Client: The target is the restriction system protein Mrr-like N-terminal domain-containing protein from the Parcubacteria group: MFKSSFPGKWGVEDLIVFSLYLSGKDKKQGLDFEDLTNECFKNFPQVFCLKKYPVWPDTRKLDRPLRDLRRKGLIKNDIKWRFFLTAKGEKIAREASKLLSQKKLFNF

The starting nanobody, numbered sequentially, is: QVQLQESGGGLVQAGGSLRLSCAASGNTFLIGLMGWYRQAPGKEREFVAAITVDGNTLYADSVKGRFTISRDNAKNTVYLQMNSLKPEDTAVYYCASISIGYWGQGTQVTVSS

Computed backbone of the complex, before any changes:
Amino acid sequence: MFKSSFPGKWGVEDLIVFSLYLSGKDKKQGLDFEDLTNECFKNFPQVFCLKKYPVWPDTRKLDRPLRDLRRKGLIKNDIKWRFFLTAKGEKIAREASKLLSQKKLFNF
Amino acid sequence: QVQLQESGGGLVQAGGSLRLSCAASGNTFLIGLMGWYRQAPGKEREFVAAITVDGNTLYADSVKGRFTISRDNAKNTVYLQMNSLKPEDTAVYYCASISIGYWGQGTQVTVSS
Repeated sequence: MFKSSFPGKWGVEDLIVFSLYLSGKDKKQGLDFEDLTNECFKNFPQVFCLKKYPVWPDTRKLDRPLRDLRRKGLIKNDIKWRFFLTAKGEKIAREASKLLSQKKLFNF
Repeated sequence: QVQLQESGGGLVQAGGSLRLSCAASGNTFLIGLMGWYRQAPGKEREFVAAITVDGNTLYADSVKGRFTISRDNAKNTVYLQMNSLKPEDTAVYYCASISIGYWGQGTQVTVSS
């Protein structure tokens, strides 16, 4: 998870975890699927847009990554399918924020 | 393709203030998470601040309380308000789209003692 110090090399799972972290330093809110998709799309549009119509989000980009993130114990959901970082997920997201703060120039 | 153009750098006395601007053009729907980095001569580039589209911010510890990042999404422009400037803040300041890894050309900020 977060194998590189620059977000341009992060995987879809990494971007979801980081977006959830940035959106809600208030963990009590949780984001349902549509709000989480919108947050990911706003933060990283080139990853989460529809290729043909890039001003619109591609909700399918989250399906498998969300399942995998839950399996890894990095996110959880409540009965209404609102998503939250776990303690493990939040720790990883905080470490990613420090990488952004301390680290190397992005490659173009 | 996105282009980033910084402005507002210059010379200022210690304790003074400057406001940097970064205008984005091109495919601006792609800019996403924006930020400022800086690089002093002979040093590694370091993170200064970042801001999401919705206005959530992150700051380096060295600038918290003195610097404020903001954005105007309608103008595709990001700002860095720098107050209580110190000689240690002397650097070239770069605007970046963190989401897509694009940088501006940089603007020089020099803080004299």

Consultant: Every structure, gain, loss and neutral result here is computed rather than measured.

Client: What does S99I do? In the binder's CDR3, Ser99 touches target Phe44 and hydrogen-bonds to the target's Asn43 backbone.

Consultant: Predicted binding stays about the same. Ile99 meets target Trp10, Leu15 and Phe44, and this hydrophobic contact may offset the lost hydrogen bond.

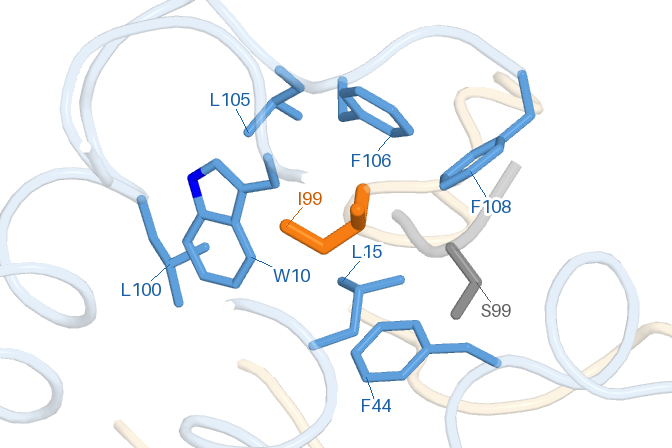
S99I, old side chain gray and new orange, with target residues including Trp10, Leu15 and Phe44 in blue. Here and below, any dashes link polar atoms that lie close in one sampled model; only those that persist from model to model count as bonds in the text.

Client: And T52A, V53E and Y102H? In CDR2, Thr52 touches target Leu22 and Val53 target Lys42, while CDR3's Tyr102 has no steady partner.

Consultant: The modelled interaction is essentially unchanged. Ala52 grazes target Asn43, Glu53 still meets Lys42, and His102 stays free. Binder Asp54 loses its salt bridge to that lysine, suggesting the bridge is dispensable.

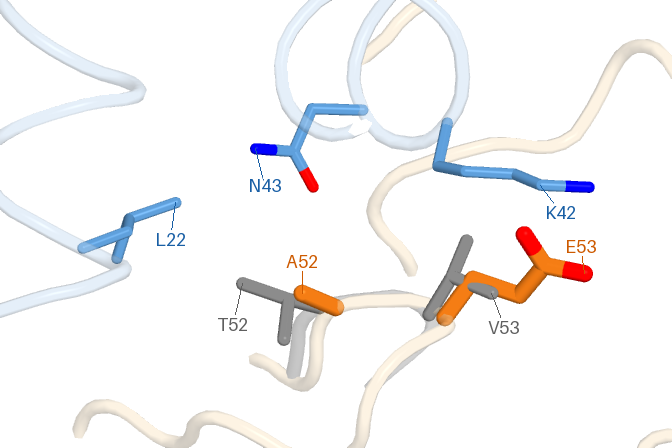
V53E and T52A with target Leu22, Lys42 and Asn43.

Client: What about G32V, N56I and I100N? CDR1's Gly32 skims target Lys42, Asn43 and Pro45, Asn56 hydrogen-bonds to the target's Leu22 backbone, and Ile100 touches target Gln46.

Consultant: This design is predicted to bind far worse. It cannot be placed reliably on the target, so no contacts explain the loss.

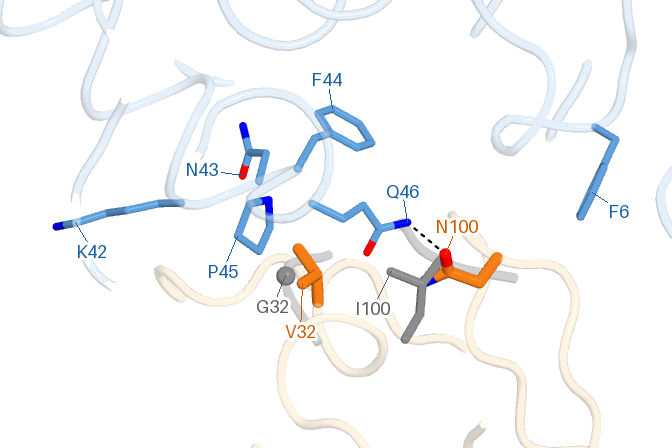
G32V and I100N with target Lys42, Asn43, Pro45 and Gln46.

Client: How does L33V fare? Leu33 rests on target Leu22 and shares a backbone hydrogen bond with target Asn43.

Consultant: The modelled interface is about as good as before. Val33 contacts target Asn43 and Phe44, and binder Phe29 gains target Phe41 and Pro45, so a smaller aliphatic residue seems tolerated.

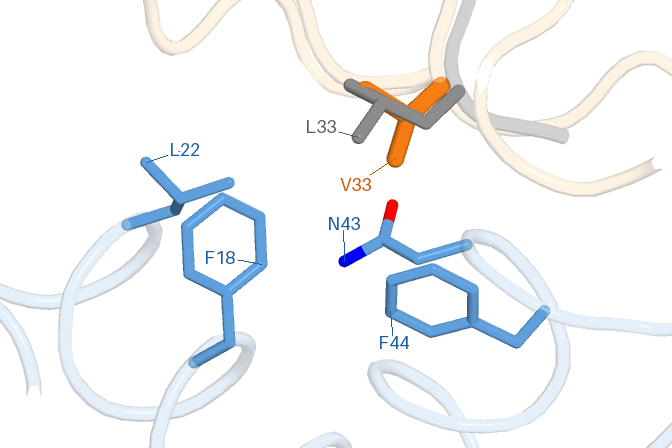
L33V with target Leu22, Asn43 and Phe44.

Client: And T52I, N56V and I100V? Thr52 and Asn56 both contact target Leu22, and Ile100 meets target Gln46.

Consultant: The modelled interaction gets weaker. Ile52 touches target Leu22 and Asn43, and Val100 keeps Gln46, but Val56 only brushes Leu22. Losing the asparagine's hydrogen bond may contribute.

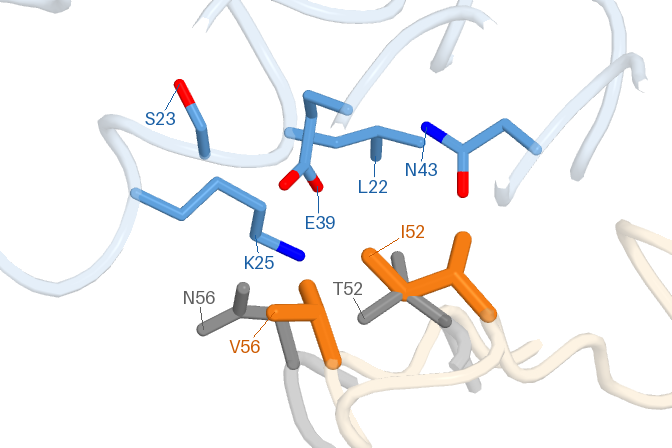
T52I and N56V with target Leu22, Ser23 and Asn43.

Client: What of F29M, L30I and L33W in CDR1? Phe29 lies against target Pro54 and Val55, Leu30 against Pro45, and Leu33 against Leu22.

Consultant: Predicted binding is much worse, and no trustworthy arrangement emerges. Tryptophan may be too bulky at 33, though its effect is not isolated.

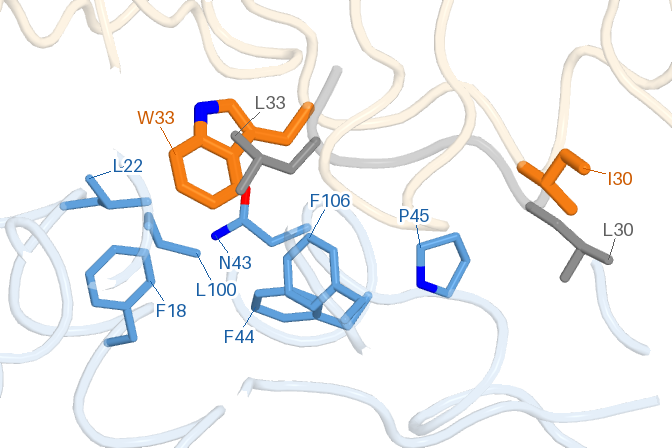
L33W and L30I with target Leu22, Asn43 and Pro45.

Client: And L58Y? Leu58 in CDR2 only grazes target Lys25, Ser97 and Leu100.

Consultant: The modelled interface deteriorates. Tyr58 reaches target Lys25 and hydrogen-bonds to the Leu22 backbone, but the binder shifts: its Leu33, Phe47 and Thr52 lose contacts with target Asn43, Leu100 and Leu22, respectively. Accommodating the ring probably costs more than it gains.

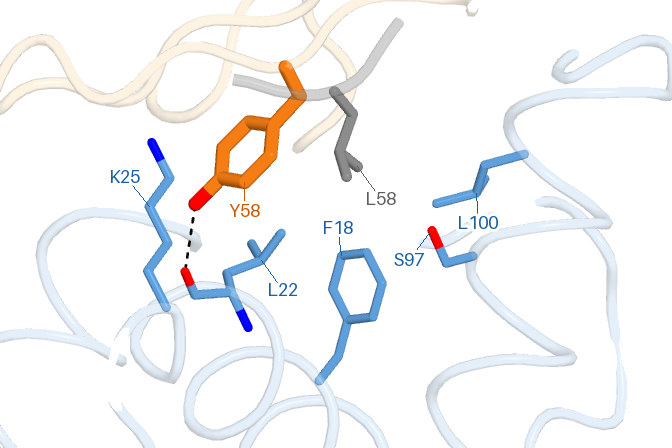
L58Y with target Leu22, Lys25 and Leu100.

Client: What does D54T do? Asp54 in CDR2 forms a salt bridge with target Lys42 and sits near target Glu39.

Consultant: The modelled interaction gets stronger, and this replaces the start as the best design so far. Thr54 touches and hydrogen-bonds to target Glu39. Trading repulsion between two carboxylates for a hydrogen bond apparently outweighs the salt bridge.

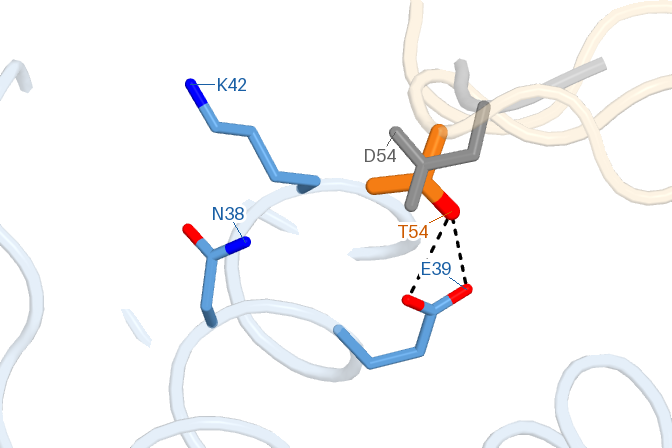
D54T with target Glu39 and Lys42.

Client: On that background, what about L30Y, V53I and N56K? Leu30 skims target Pro45 and Gln46, Val53 meets Lys42, and Asn56 rests on Leu22 and Ser23.

Consultant: The design is predicted to bind far worse. Tyr30 sits more firmly on the same target pair, and Ile53 and Lys56 keep their partners, so the contacts leave the drop unexplained.

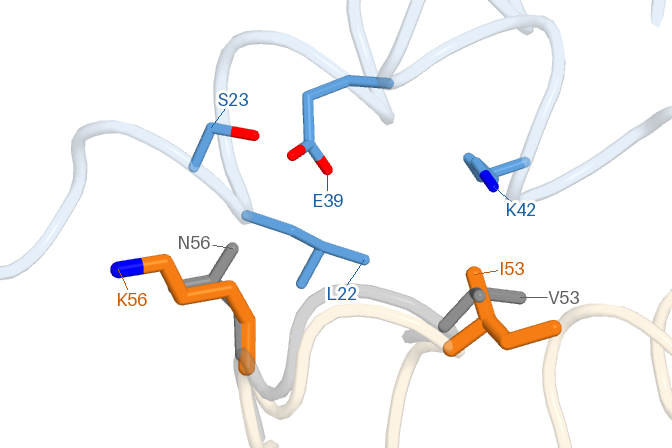
N56K and V53I with target Leu22, Ser23 and Lys42.

Client: And N56L, T57I and S99R? Asn56 touches target Leu22 and Ser23, Thr57 grazes Lys25, and Ser99 engages Asn43, Phe44 and Gln46.

Consultant: The modelled interface deteriorates sharply. Leu56 and Ile57 keep similar contacts. Arg99 hydrogen-bonds to the target backbone at Pro7, Gly8 and Trp10 instead of Asn43, and binder Thr52 leaves target Leu22. The long, charged side chain may fit poorly despite its bonds.

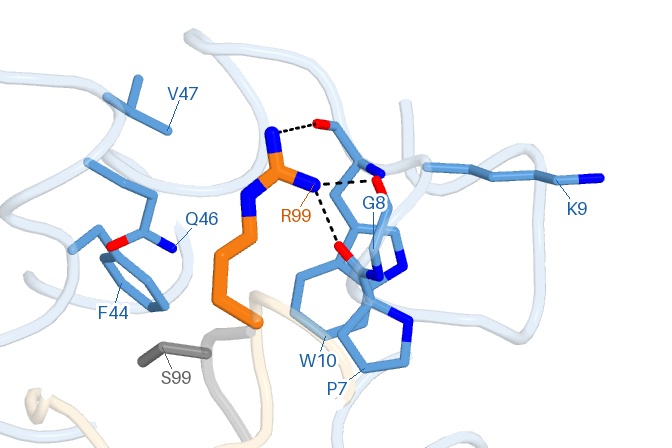
S99R with target Pro7, Gly8, Trp10 and Phe44.

Client: How about F29S, L30I and V53P? Phe29 touches target Val55, Leu30 skims Pro45 and Gln46, and Val53 meets Lys42.

Consultant: This is predicted to bind better and becomes the best design so far. Ser29 merely brushes target Pro45, but Ile30 settles on Gln46, and Pro53 contacts both Lys42 and Asn43. Proline may also steady CDR2, though the credit cannot be divided.

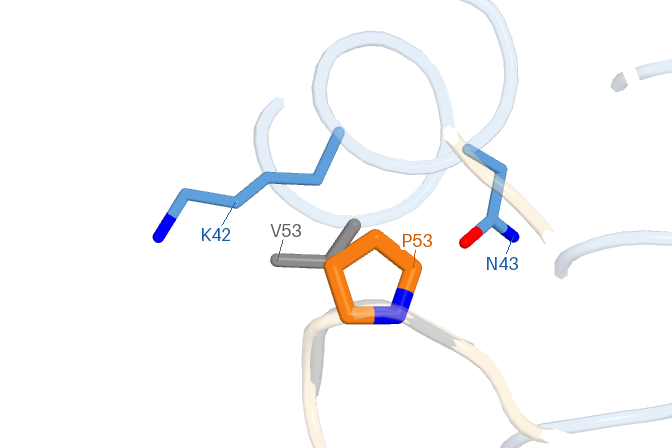
V53P with target Lys42 and Asn43.

Client: Then I30Q, where Ile30 touches target Gln46?

Consultant: Predicted binding hardly moves, so Ile30 stays. Gln30 lies against target Pro45 instead, suggesting that this position need not be hydrophobic.

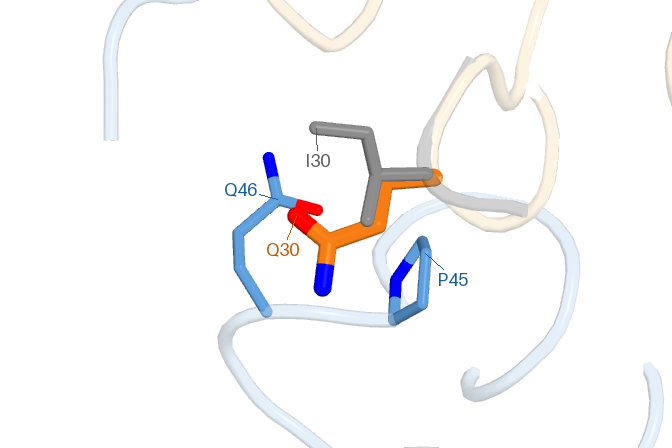
I30Q with target Pro45 and Gln46.

Client: What about S29F, T54S and S99T? Ser29 grazes target Pro45, Thr54 hydrogen-bonds to Glu39, and Ser99 engages Asn43 and Phe44.

Consultant: The modelled interface improves, and all three mutations carry forward. Phe29 covers target Phe41, Pro45, Pro54 and Val55, a nonpolar patch suited to a ring. Ser54 keeps the bond to target Glu39. Thr99 retains serine's partners and adds backbone hydrogen bonds with target Asn107 and Phe108, while binder Gly101 pairs with target Phe106. Both packing and backbone pairing plausibly help.

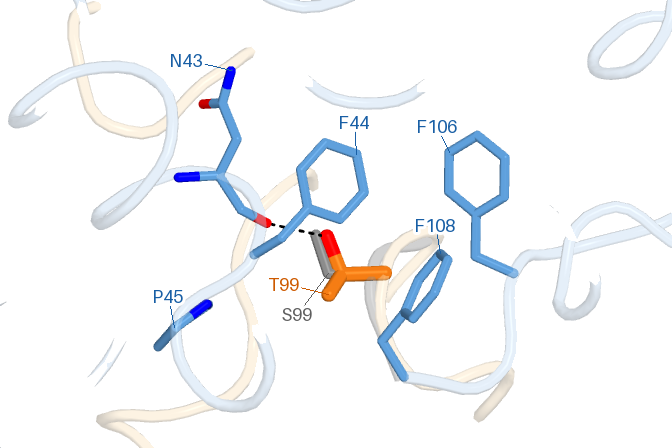
S99T with target Asn43, Phe44, Phe106 and Phe108.

Client: And F29S, I30L and P53T? Phe29 covers that patch, Ile30 touches target Gln46, and Pro53 meets Lys42 and Asn43.

Consultant: The modelled interaction weakens. Ser29 scarcely reaches target Pro45, Leu30 moves onto it, and Thr53 keeps only Lys42. Losing the ring may matter, but F29S also appears in an earlier improvement, so the other mutations probably count too.

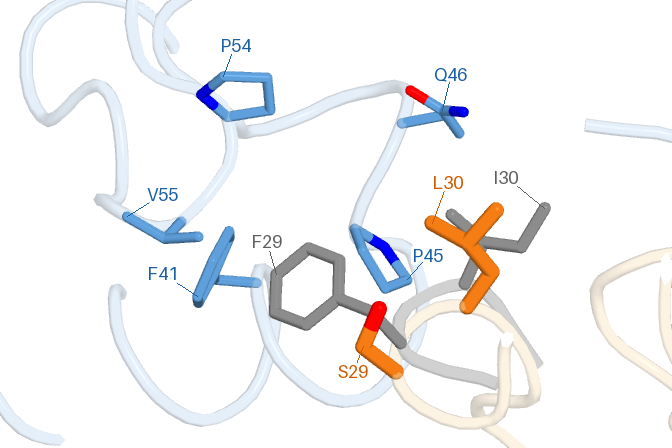
F29S and I30L with target Phe41, Pro45, Pro54 and Val55.

Client: What of L33F, P53V and N56I? Leu33 touches target Asn43, Pro53 meets Lys42 and Asn43, and Asn56 rests on Leu22 and Ser23.

Consultant: Predicted binding is far worse. Phe33 contacts target Phe18, Asn43, Phe44 and Phe106, Val53 loses Asn43, and Ile56 keeps its partners. The added contacts may conceal crowding, or the polar group at 56 may be missed.

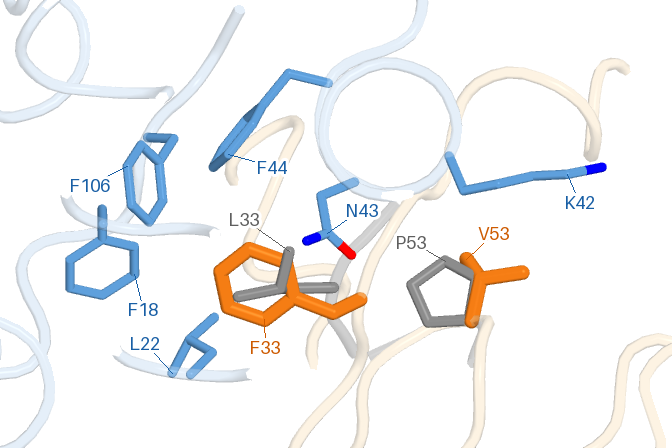
L33F and P53V with target Phe18, Lys42, Asn43 and Phe44.

Client: And L33A, I98L and T99G? Leu33 touches target Asn43, Ile98 lies along Leu105 and Phe106, and Thr99 links Asn43 and Phe44 with Asn107 and Phe108.

Consultant: The modelled interaction gets much weaker. Ala33 keeps target Asn43 and Leu98 touches Phe18 and Phe106, but Gly99 makes only glancing contact. Both CDR3 positions lose their backbone bonds to the target's tail, perhaps because glycine loosens the loop.

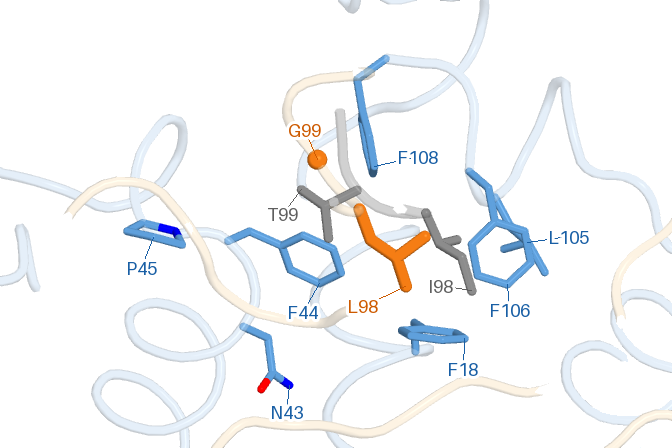
T99G and I98L with target Phe18, Phe44, Phe106 and Phe108.

Client: How do G32R, T52I and L58I fare? Gly32 skims target Lys42 and Asn43, Thr52 touches Leu22 and Asn43, and Leu58 grazes Lys25, Ser97 and Leu100.

Consultant: The design is predicted to bind far worse, with no dependable placement. Both designs replacing Gly32 end this way, hinting at little room there, though neither changes it alone.

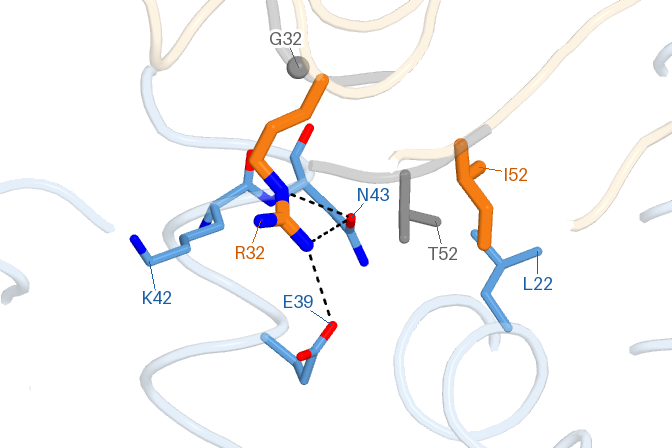
G32R and T52I with target Leu22, Lys42 and Asn43.

Client: Which design is best overall?

Consultant: The one carrying L30I, V53P, D54S and S99T, which has a confidently modelled interface and is predicted to bind far better than the start: QVQLQESGGGLVQAGGSLRLSCAASGNTFIIGLMGWYRQAPGKEREFVAAITPSGNTLYADSVKGRFTISRDNAKNTVYLQMNSLKPEDTAVYYCASITIGYWGQGTQVTVSS

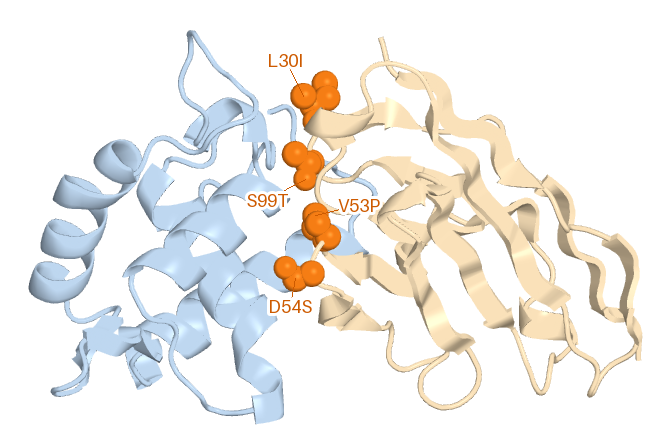
The final complex, target pale blue and binder pale orange, with side chains that differ from the start as orange spheres.

Client: What does this target want from a binder?

Consultant: The predictions favor a CDR3 whose Ile98, Thr99 and Gly101 pair with the backbone of the target's tail, from Phe106 to Phe108. Framework Tyr37, Arg45, Phe47 and Trp103 cradle the preceding target stretch, from Leu100 to Leu105. The best design also sets aromatic Phe29 on the patch around target Pro45, and compact Pro53 against target Lys42 and Asn43. The clearest single preference is a small, neutral hydroxyl residue at binder position 54, facing target Glu39.

The predictions argue against an acid at 54 and tyrosine at 58. More tentatively, since the evidence comes from combined mutations, they favor keeping binder Gly32 and Asn56, choosing a medium aliphatic residue over an aromatic at 33, and avoiding arginine or glycine at 99.